Target, a DUF3293 domain-containing protein from Vibrio: MRKYQINDWLWQAYASTHFVFSLPFPSPEFSIITAWNPQSCRLSYRENRANNEQLCQQFNSYPWAPVLAGDAAFEWVEESFAVAICLELALNLGRKFEQNAIFYVQNETVFLHSCIDSRCDELGVLSERIYVSG

Starting binder, a 114-residue nanobody: QVQLVESGGGLVQAGGSLRLSCAASGSPLSNYSVGWYRQAPGKQRELVAAITYFGAIYYADSVKGRFTLSRDNAKNTVYLQMNSLKPEDTAVYYCNVETGGDYWGQGTQVTVSS

Folding the sequences together gives this model.
């Protein structure tokens, strides 16, 4: 049985992700996680909303806020959460909701972490990953 | 489970064009990430072009500017338009979805004569 690994071209697409926050998230460390499109399979908006409701229930008392995550042109967008939880818990949630990867922000630096294996890439400063139209 | 059938291959002179088709049944192909791969005799299978379920497109350096990947959702088909073909493009071409499985069909043969 072949062990699944994220194809390099798909990983690079994740690494190009940009974000929209309504307000700056007030934690120096937090995760950006979604439950949209599990197993990299596109679902309807209704299904994705239901998945995110289940994910959000796992945040309990941890501070969280909605975040949009999308490609650099924001032509594709997934509704996501910024949540002040440690990396280990974030990875566990990512795996529970069948996500390939999650983002972790530490002291303004964004990291892309695989939920499948130990792969991790530093993506640079969060402010350079904020989507600005026009 | 998505079933994929490749077609559109053939014999063409160098500099010519072909359009390959990857037709799906069972599920909408637009919900998946899809890759085109090729394998020449005695060589490893290699990625040629891919489109993610969210629309990002990748091309191998060897085909950039010559090959164009597109999707027709109404026909549940992904196309690979291959222009300015070279003898080095000769291979069996396969399409595959990004899933947990590793299933490959018969592919479609492309032969480019010099």
């Amino acid at each position: 049985m072949r062990k699944y690994q994220i194809n390099d071209w798909l990983w690079q697409a994740y690494a190009s992700t940009h974000f929209v926050f309504s307000l700056p998230f007030p934690s120096p460390e937090f995760s950006i996680i979604t439950a949209w499109n599990p197993q990299s399979c596109r679902l309807s908006y209704r299904e994705n909303r239901a998945n995110n409701e289940q994910l959000c229930q796992q945040f309990n008392s941890y501070p969280w806020a909605p975040v949009l995550a999308g490609d650099a042109a924001f032509e594709w967008v997934e509704e996501s959460f910024a949540v002040a939880i440690c990396l280990e818990l974030a990875l566990n949630l990512g795996r529970k909701f069948e996500q390939n990867a999650i983002f972790y922000v530490q002291n303004e630096t964004v990291f892309l972490h695989s939920c499948i294996d130990s792969r991790c890439d530093e993506l640079g400063v969060l402010s350079e990953r904020i989507y600005v139209s026009g | 489970q998505v079933q994929l059938v490749e077609s559109g291959g053939g014999l063409v002179q160098a500099g010519g064009s072909l359009r390959l088709s990857c037709a799906a049944s069972g599920s909408p192909l637009s919900n998946y990430s899809v890759g085109w791969y090729r394998q020449a005799p005695g060589k490893q299978r290699e990625l040629v072009a891919a489109i993610t379920y969210f629309g990002a497109i990748y091309y191998a350096d060897s085909v950039k500017g010559r090959f164009t990947l597109s999707r027709d959702n109404a026909k549940n088909t992904v196309y690979l338009q291959m222009n300015s073909l070279k003898p080095e493009d000769t291979a069996v071409y396969y399409c595959n979805v990004e899933t947990g499985g590793d299933y490959w069909g018969q592919g479609t043969q492309v032969t480019v004569s010099s």

The site centres on a helical stretch of the target, where Trp9 lies against binder Ser33, Leu47, Ala50, Thr52 and Tyr58. The nanobody's CDR1 loop meets target Cys41 and Arg42, CDR2 reaches Trp76 and Glu78, and CDR3 faces Tyr4 and Asn7. Residues are numbered sequentially along each chain, not by an antibody scheme.

All structures and binding effects described here are computed, with no experimental measurement behind them. Each variant is built on and compared with the template, the best design so far.

## Variant 1: Y32E

Y32E replaces a CDR1 tyrosine that rests against target Cys41. The variant performs on a par with the template in silico and is not adopted. Glu32 only grazes the cysteine, suggesting that the ring's contact contributes little in this background.

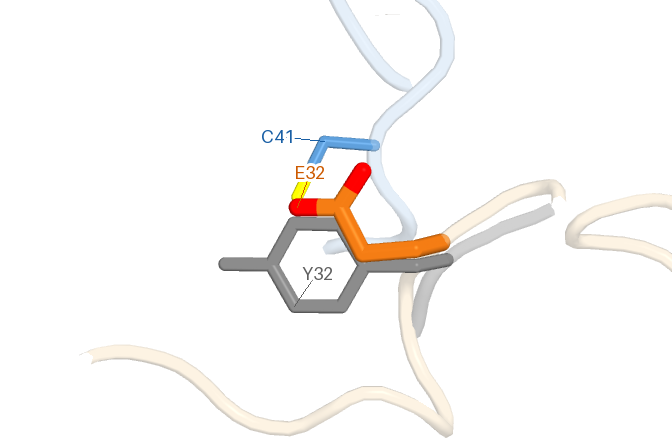
Y32E beside target Cys41, with the old side chain in gray, the new one in orange and the target in blue. Dashes in these pictures mark polar contacts in a single prediction; the description keeps to bonds found in a majority of the models.

## Variant 2: G101R

G101R adds a long, cationic side chain at a CDR3 glycine that has no stable target contact. Computed performance is essentially unchanged, and Gly101 stays. Arg101 merely brushes target Met1, apparently finding no useful partner. A hydrogen bond also appears between binder Tyr37 and target Trp9, without evident benefit.

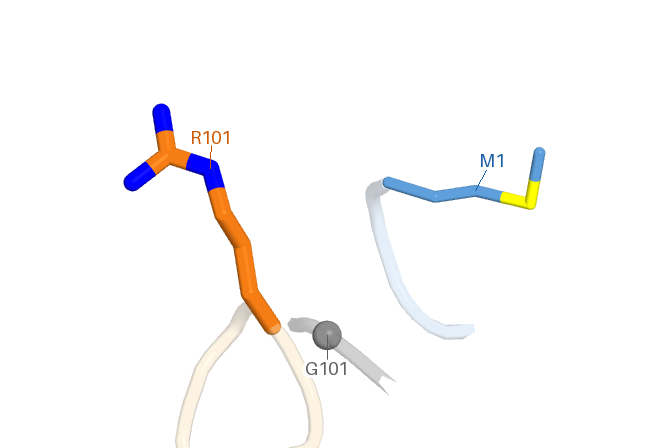
G101R with target Met1.

## Variant 3: Y53W

Y53W enlarges a CDR2 tyrosine that sits against target Asn37, Ser40 and Trp76 and hydrogen-bonds to Glu78. In silico, the variant underperforms the template, which keeps Tyr53. No reliable binding geometry emerges, so the new contacts are unknown. Tryptophan lacks the phenolic hydroxyl that suits a carboxylate partner, and it may also be too bulky here.

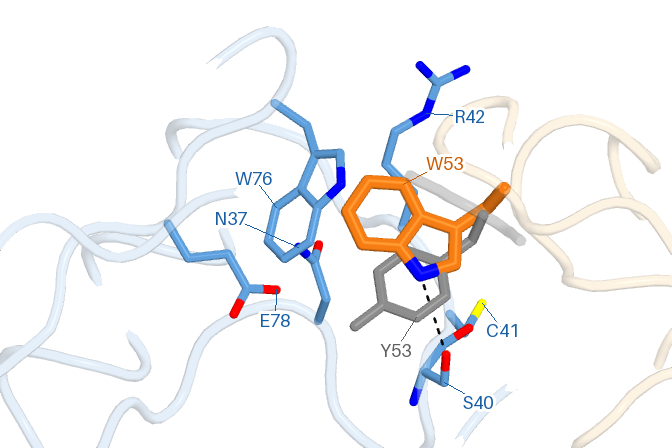
Y53W among target Asn37, Ser40, Arg42, Trp76 and Glu78.

## Variant 4: Y53W and E98D

Y53W is now paired with E98D, which shortens a CDR3 glutamate that hydrogen-bonds to target Tyr4 and Asn7 and touches Leu10. The pair underperforms in silico and is dropped. Again the binder cannot be placed with confidence. Y53W alone behaves similarly and is the likely cause, leaving the effect of Asp98 unresolved.

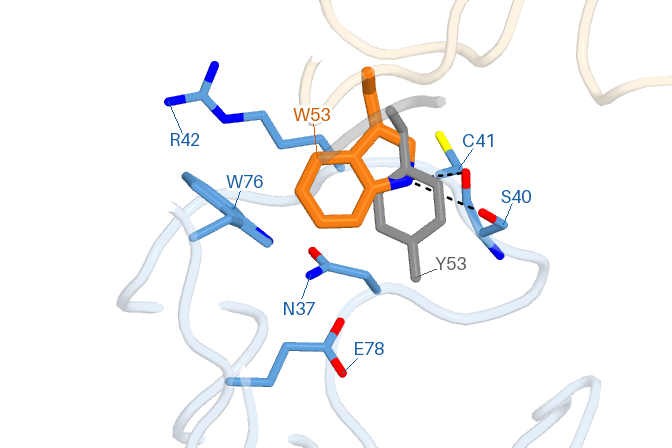
The Y53W substitution of this pair, with target Asn37, Ser40, Trp76 and Glu78.

## Variant 5: G100R

G100R puts arginine in place of a CDR3 glycine with no persistent target contact. This variant outperforms the template by a wide margin in silico and replaces it. Arg100 lies against target Tyr4 and hydrogen-bonds to target Asn100 and the backbone of Gln99. Its length and hydrogen-bond donors probably let it engage a polar patch that glycine leaves unused. The bond from binder Tyr37 to target Trp9 also appears, but it accompanies no gain in variant 2.

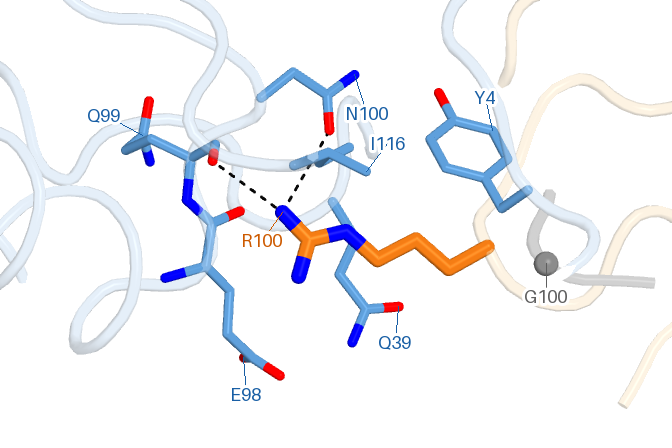
G100R with target Tyr4, Gln39, Gln99 and Asn100.

## Variant 6: F54W and E98D

F54W enlarges a CDR2 ring that contacts target Ala13 and Trp76, while E98D shortens the glutamate bonded to target Tyr4 and Asn7. Together they outperform the template in silico, and both are carried forward.

Trp54 retains the phenylalanine's contacts and adds target Leu10 and Tyr14, while Asp98 preserves the glutamate's hydrogen bonds. Elsewhere, binder Tyr53 gains contact with target Arg42, and binder Thr99 bonds to the backbone of target Gln39. Fuller coverage of a hydrophobic patch is a plausible explanation, although neither substitution can be credited alone.

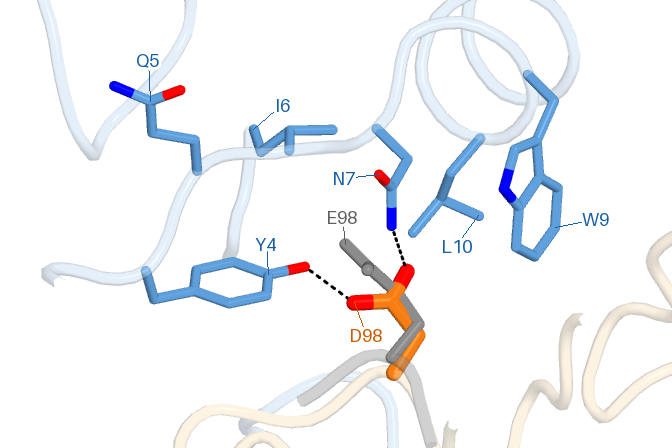
The E98D substitution with target Tyr4, Asn7, Trp9 and Leu10.

## Variant 7: R100F

R100F replaces the arginine that now touches target Tyr4 and Gln39 and hydrogen-bonds to target Asn100 and the target backbone at Glu98 and Gln99. The variant strongly underperforms in silico, so Arg100 remains. Phe100 makes no lasting target contact, and binder Thr99 loses its bond to target Gln39. A ring without hydrogen-bond donors appears poorly matched to this polar patch.

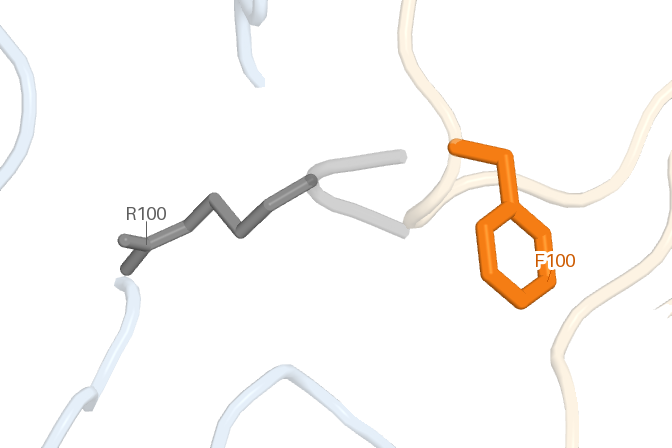
R100F with the old binder overlaid on the new pose, and no target residue near enough to draw.

## Variant 8: Y32R

Y32R introduces a positive charge where the CDR1 tyrosine meets target Cys41. It underperforms markedly in silico and is discarded. Arg32 still touches the cysteine, but binder Trp54 loses target Tyr14, and binder Asp98 loses both its bond and its packing with target Tyr4. The cost seems to arise from a disturbance of the wider interface.

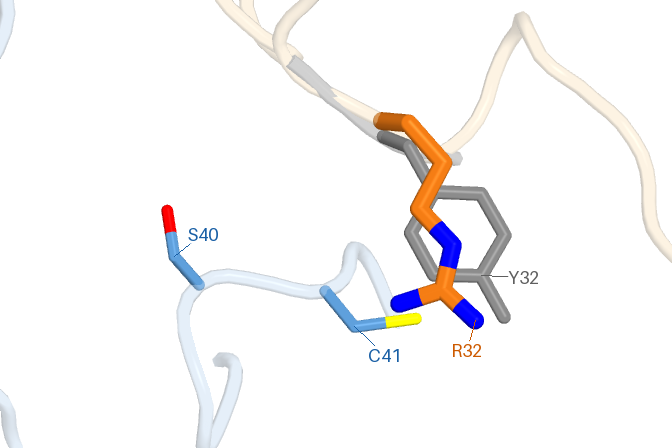
Y32R beside target Ser40 and Cys41.

## Variant 9: T52K

T52K exchanges a compact CDR2 threonine, in contact with target Trp9, for lysine. The result underperforms severely in silico, and Thr52 is retained. The complex has no dependable predicted arrangement. A long, charged side chain may be hard to accommodate among the residues surrounding the target's indole ring.

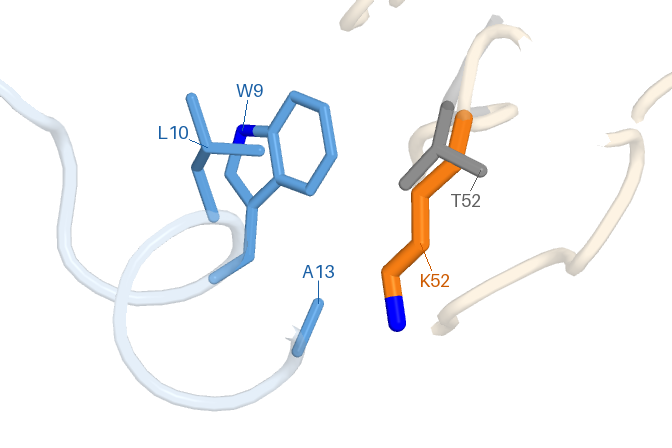
T52K with target Trp9, Leu10 and Ala13.

## Variant 10: S33N

S33N places an amide at a CDR1 serine that also contacts target Trp9. In silico the variant far outperforms the template and takes its place. Asn33 keeps the Trp9 contact and hydrogen-bonds to both the side chain and the backbone of target Ser40, so its extra reach probably helps bridge the helix and the loop. The gain comes despite the loss of binder Trp54's contact with target Leu10 and of the bonds from binder Thr99 and Arg100 to the target backbone at Gln39 and Glu98, respectively.

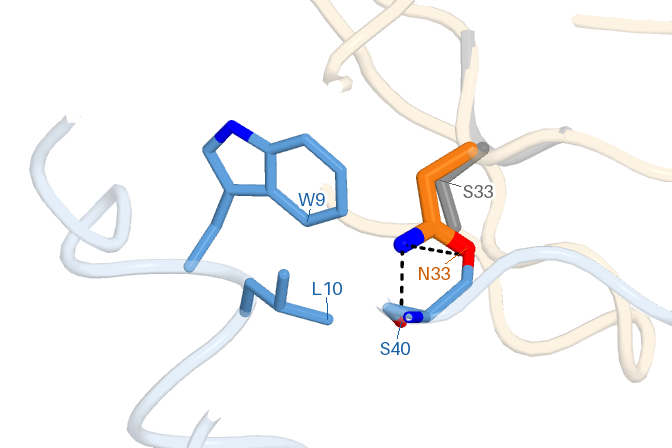
S33N with target Trp9, Leu10 and Ser40.

## Variant 11: N31D

N31D adds a negative charge at a CDR1 asparagine that lies against target Arg42 and shares a backbone-to-backbone hydrogen bond with it. The variant roughly matches the template in silico, and Asn31 stays. Asp31 makes the same contacts. The nearby opposite charge brings no clear advantage, perhaps because the interaction depends mainly on the backbone.

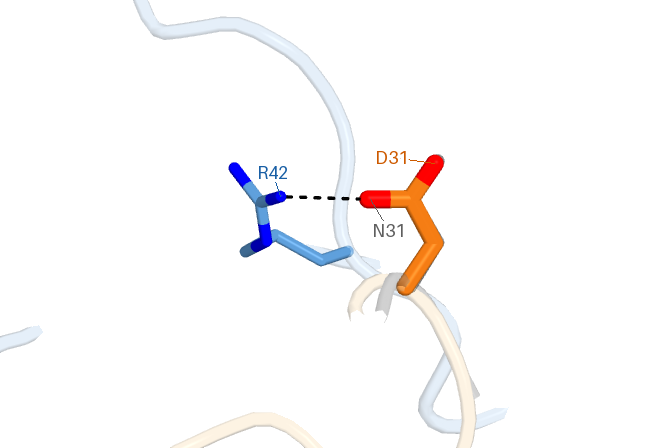
N31D beside target Arg42.

## Variant 12: Y32D

Y32D puts a short acid in place of the tyrosine against target Cys41. The variant underperforms by a large margin in silico and is set aside. Asp32 scarcely reaches the cysteine, binder Asn33 loses its bond to the target Ser40 backbone, and binder Asp98 disengages from target Tyr4. Because glutamate is tolerated in variant 1, negative charge alone is an unlikely explanation. The shorter side chain may matter, or this template may depend more on tyrosine to position CDR1.

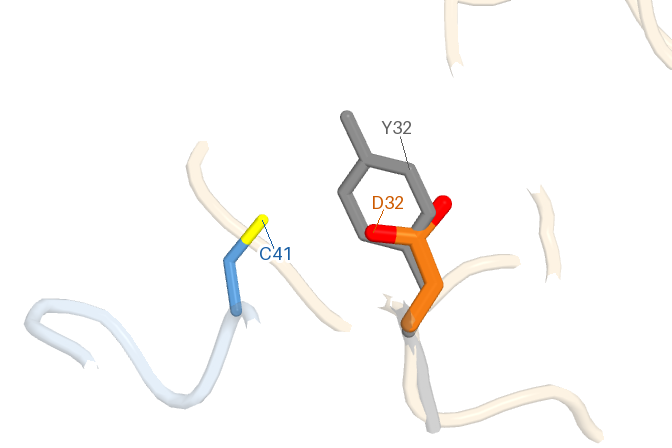
Y32D beside target Cys41.

## Variant 13: R100G

R100G removes the side chain that contacts target Tyr4 and Gln39 and bonds to target Asn100. The reversion underperforms in silico, so the template keeps arginine. Gly100 forms backbone hydrogen bonds with target Lys3 and Gln39, and binder Thr99 regains its Gln39 bond, but binder Asn33 loses the target Ser40 backbone. Glycine's flexibility may allow partial compensation that phenylalanine does not.

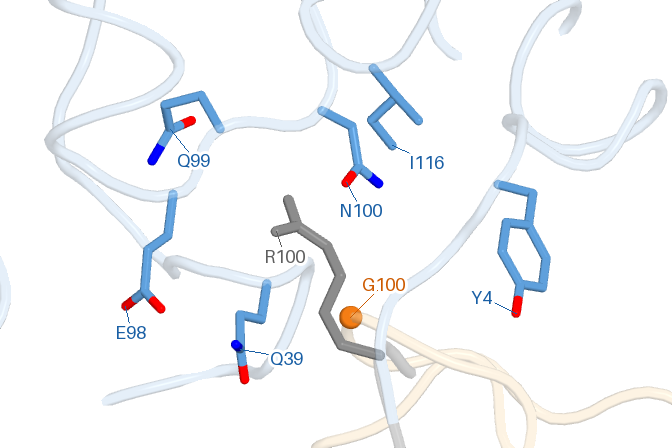
R100G with target Tyr4, Gln39, Gln99 and Asn100.

## Variant 14: W54F and D98Q

W54F shrinks the ring covering target Ala13, Tyr14 and Trp76, and D98Q neutralizes the aspartate bonded to target Tyr4 and Asn7. This combination heavily underperforms in silico, and neither substitution is kept. Phe54 loses target Tyr14, and Gln98 retains only the bond to target Asn7. Binder Arg100 gains contact with target Glu98, while binder Asn33 loses its bond to the target Ser40 backbone. Reduced aromatic coverage and the missing carboxylate may both contribute, but their effects cannot be separated.

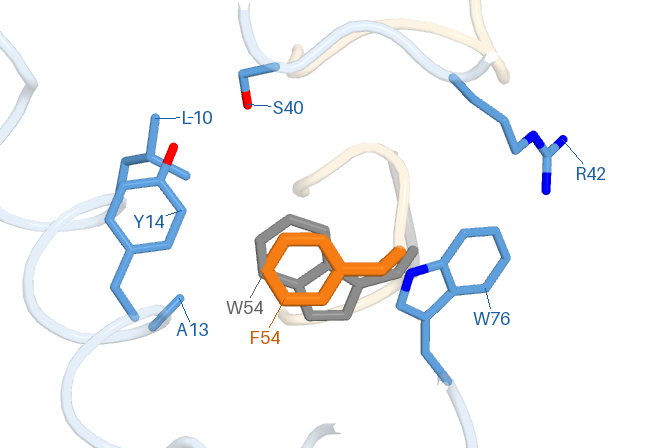
The W54F substitution with target Leu10, Ala13, Tyr14 and Trp76.

## Variant 15: D98W

D98W places an indole at the aspartate that bonds to target Tyr4 and Asn7 and touches Trp9. In silico it underperforms sharply, leaving the template unchanged. Trp98 spreads over target Ile6, Asn7, Leu10 and Asn100, while binder Trp54 and Thr99 regain target Leu10 and Gln39, respectively. This added contact apparently cannot replace the aspartate's hydrogen bonds.

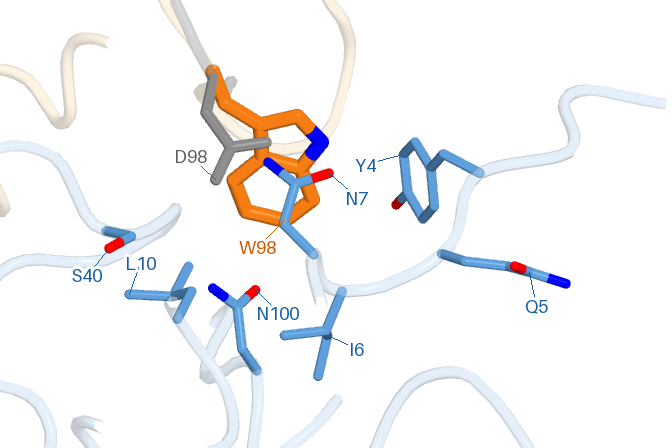
D98W with target Tyr4, Ile6, Asn7, Leu10 and Asn100.

## Resulting design and target preferences

The best design is variant 10, which carries S33N, F54W, E98D and G100R. It far outperforms the starting nanobody in silico, and its interface is predicted with confidence.

Its sequence: QVQLVESGGGLVQAGGSLRLSCAASGSPLSNYNVGWYRQAPGKQRELVAAITYWGAIYYADSVKGRFTLSRDNAKNTVYLQMNSLKPEDTAVYYCNVDTRGDYWGQGTQVTVSS

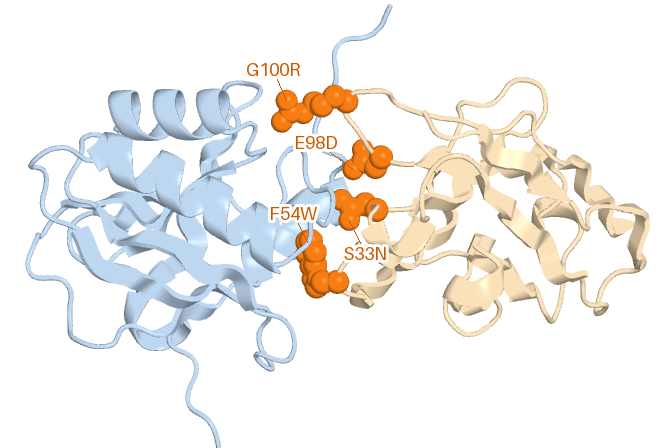
The final complex, with the target in pale blue, the binder in pale orange and side chains that differ from the start as orange spheres.

The predictions favor a binder that surrounds target Trp9 and anchors itself to the neighbouring loops through hydrogen bonds. In CDR1, Asn33 links target Trp9 and Ser40, while position 31 accepts an amide or an acid against target Arg42. In CDR2, the favored residues are a compact Thr52, a Tyr53 that bonds to target Glu78, and a broad Trp54 over target Ala13, Tyr14 and Trp76. CDR3 does best with a carboxylate at 98, facing target Tyr4 and Asn7, and an arginine at 100, reaching target Asn100. The advantage of Trp54 and Asp98 over the starting residues is shown only as a pair.

The predictions argue against tryptophan at binder positions 53 and 98, lysine at 52, and phenylalanine or glycine at 100. They also favor keeping Tyr32: its own contact is modest, but arginine or aspartate there is accompanied by losses elsewhere in the modelled interface.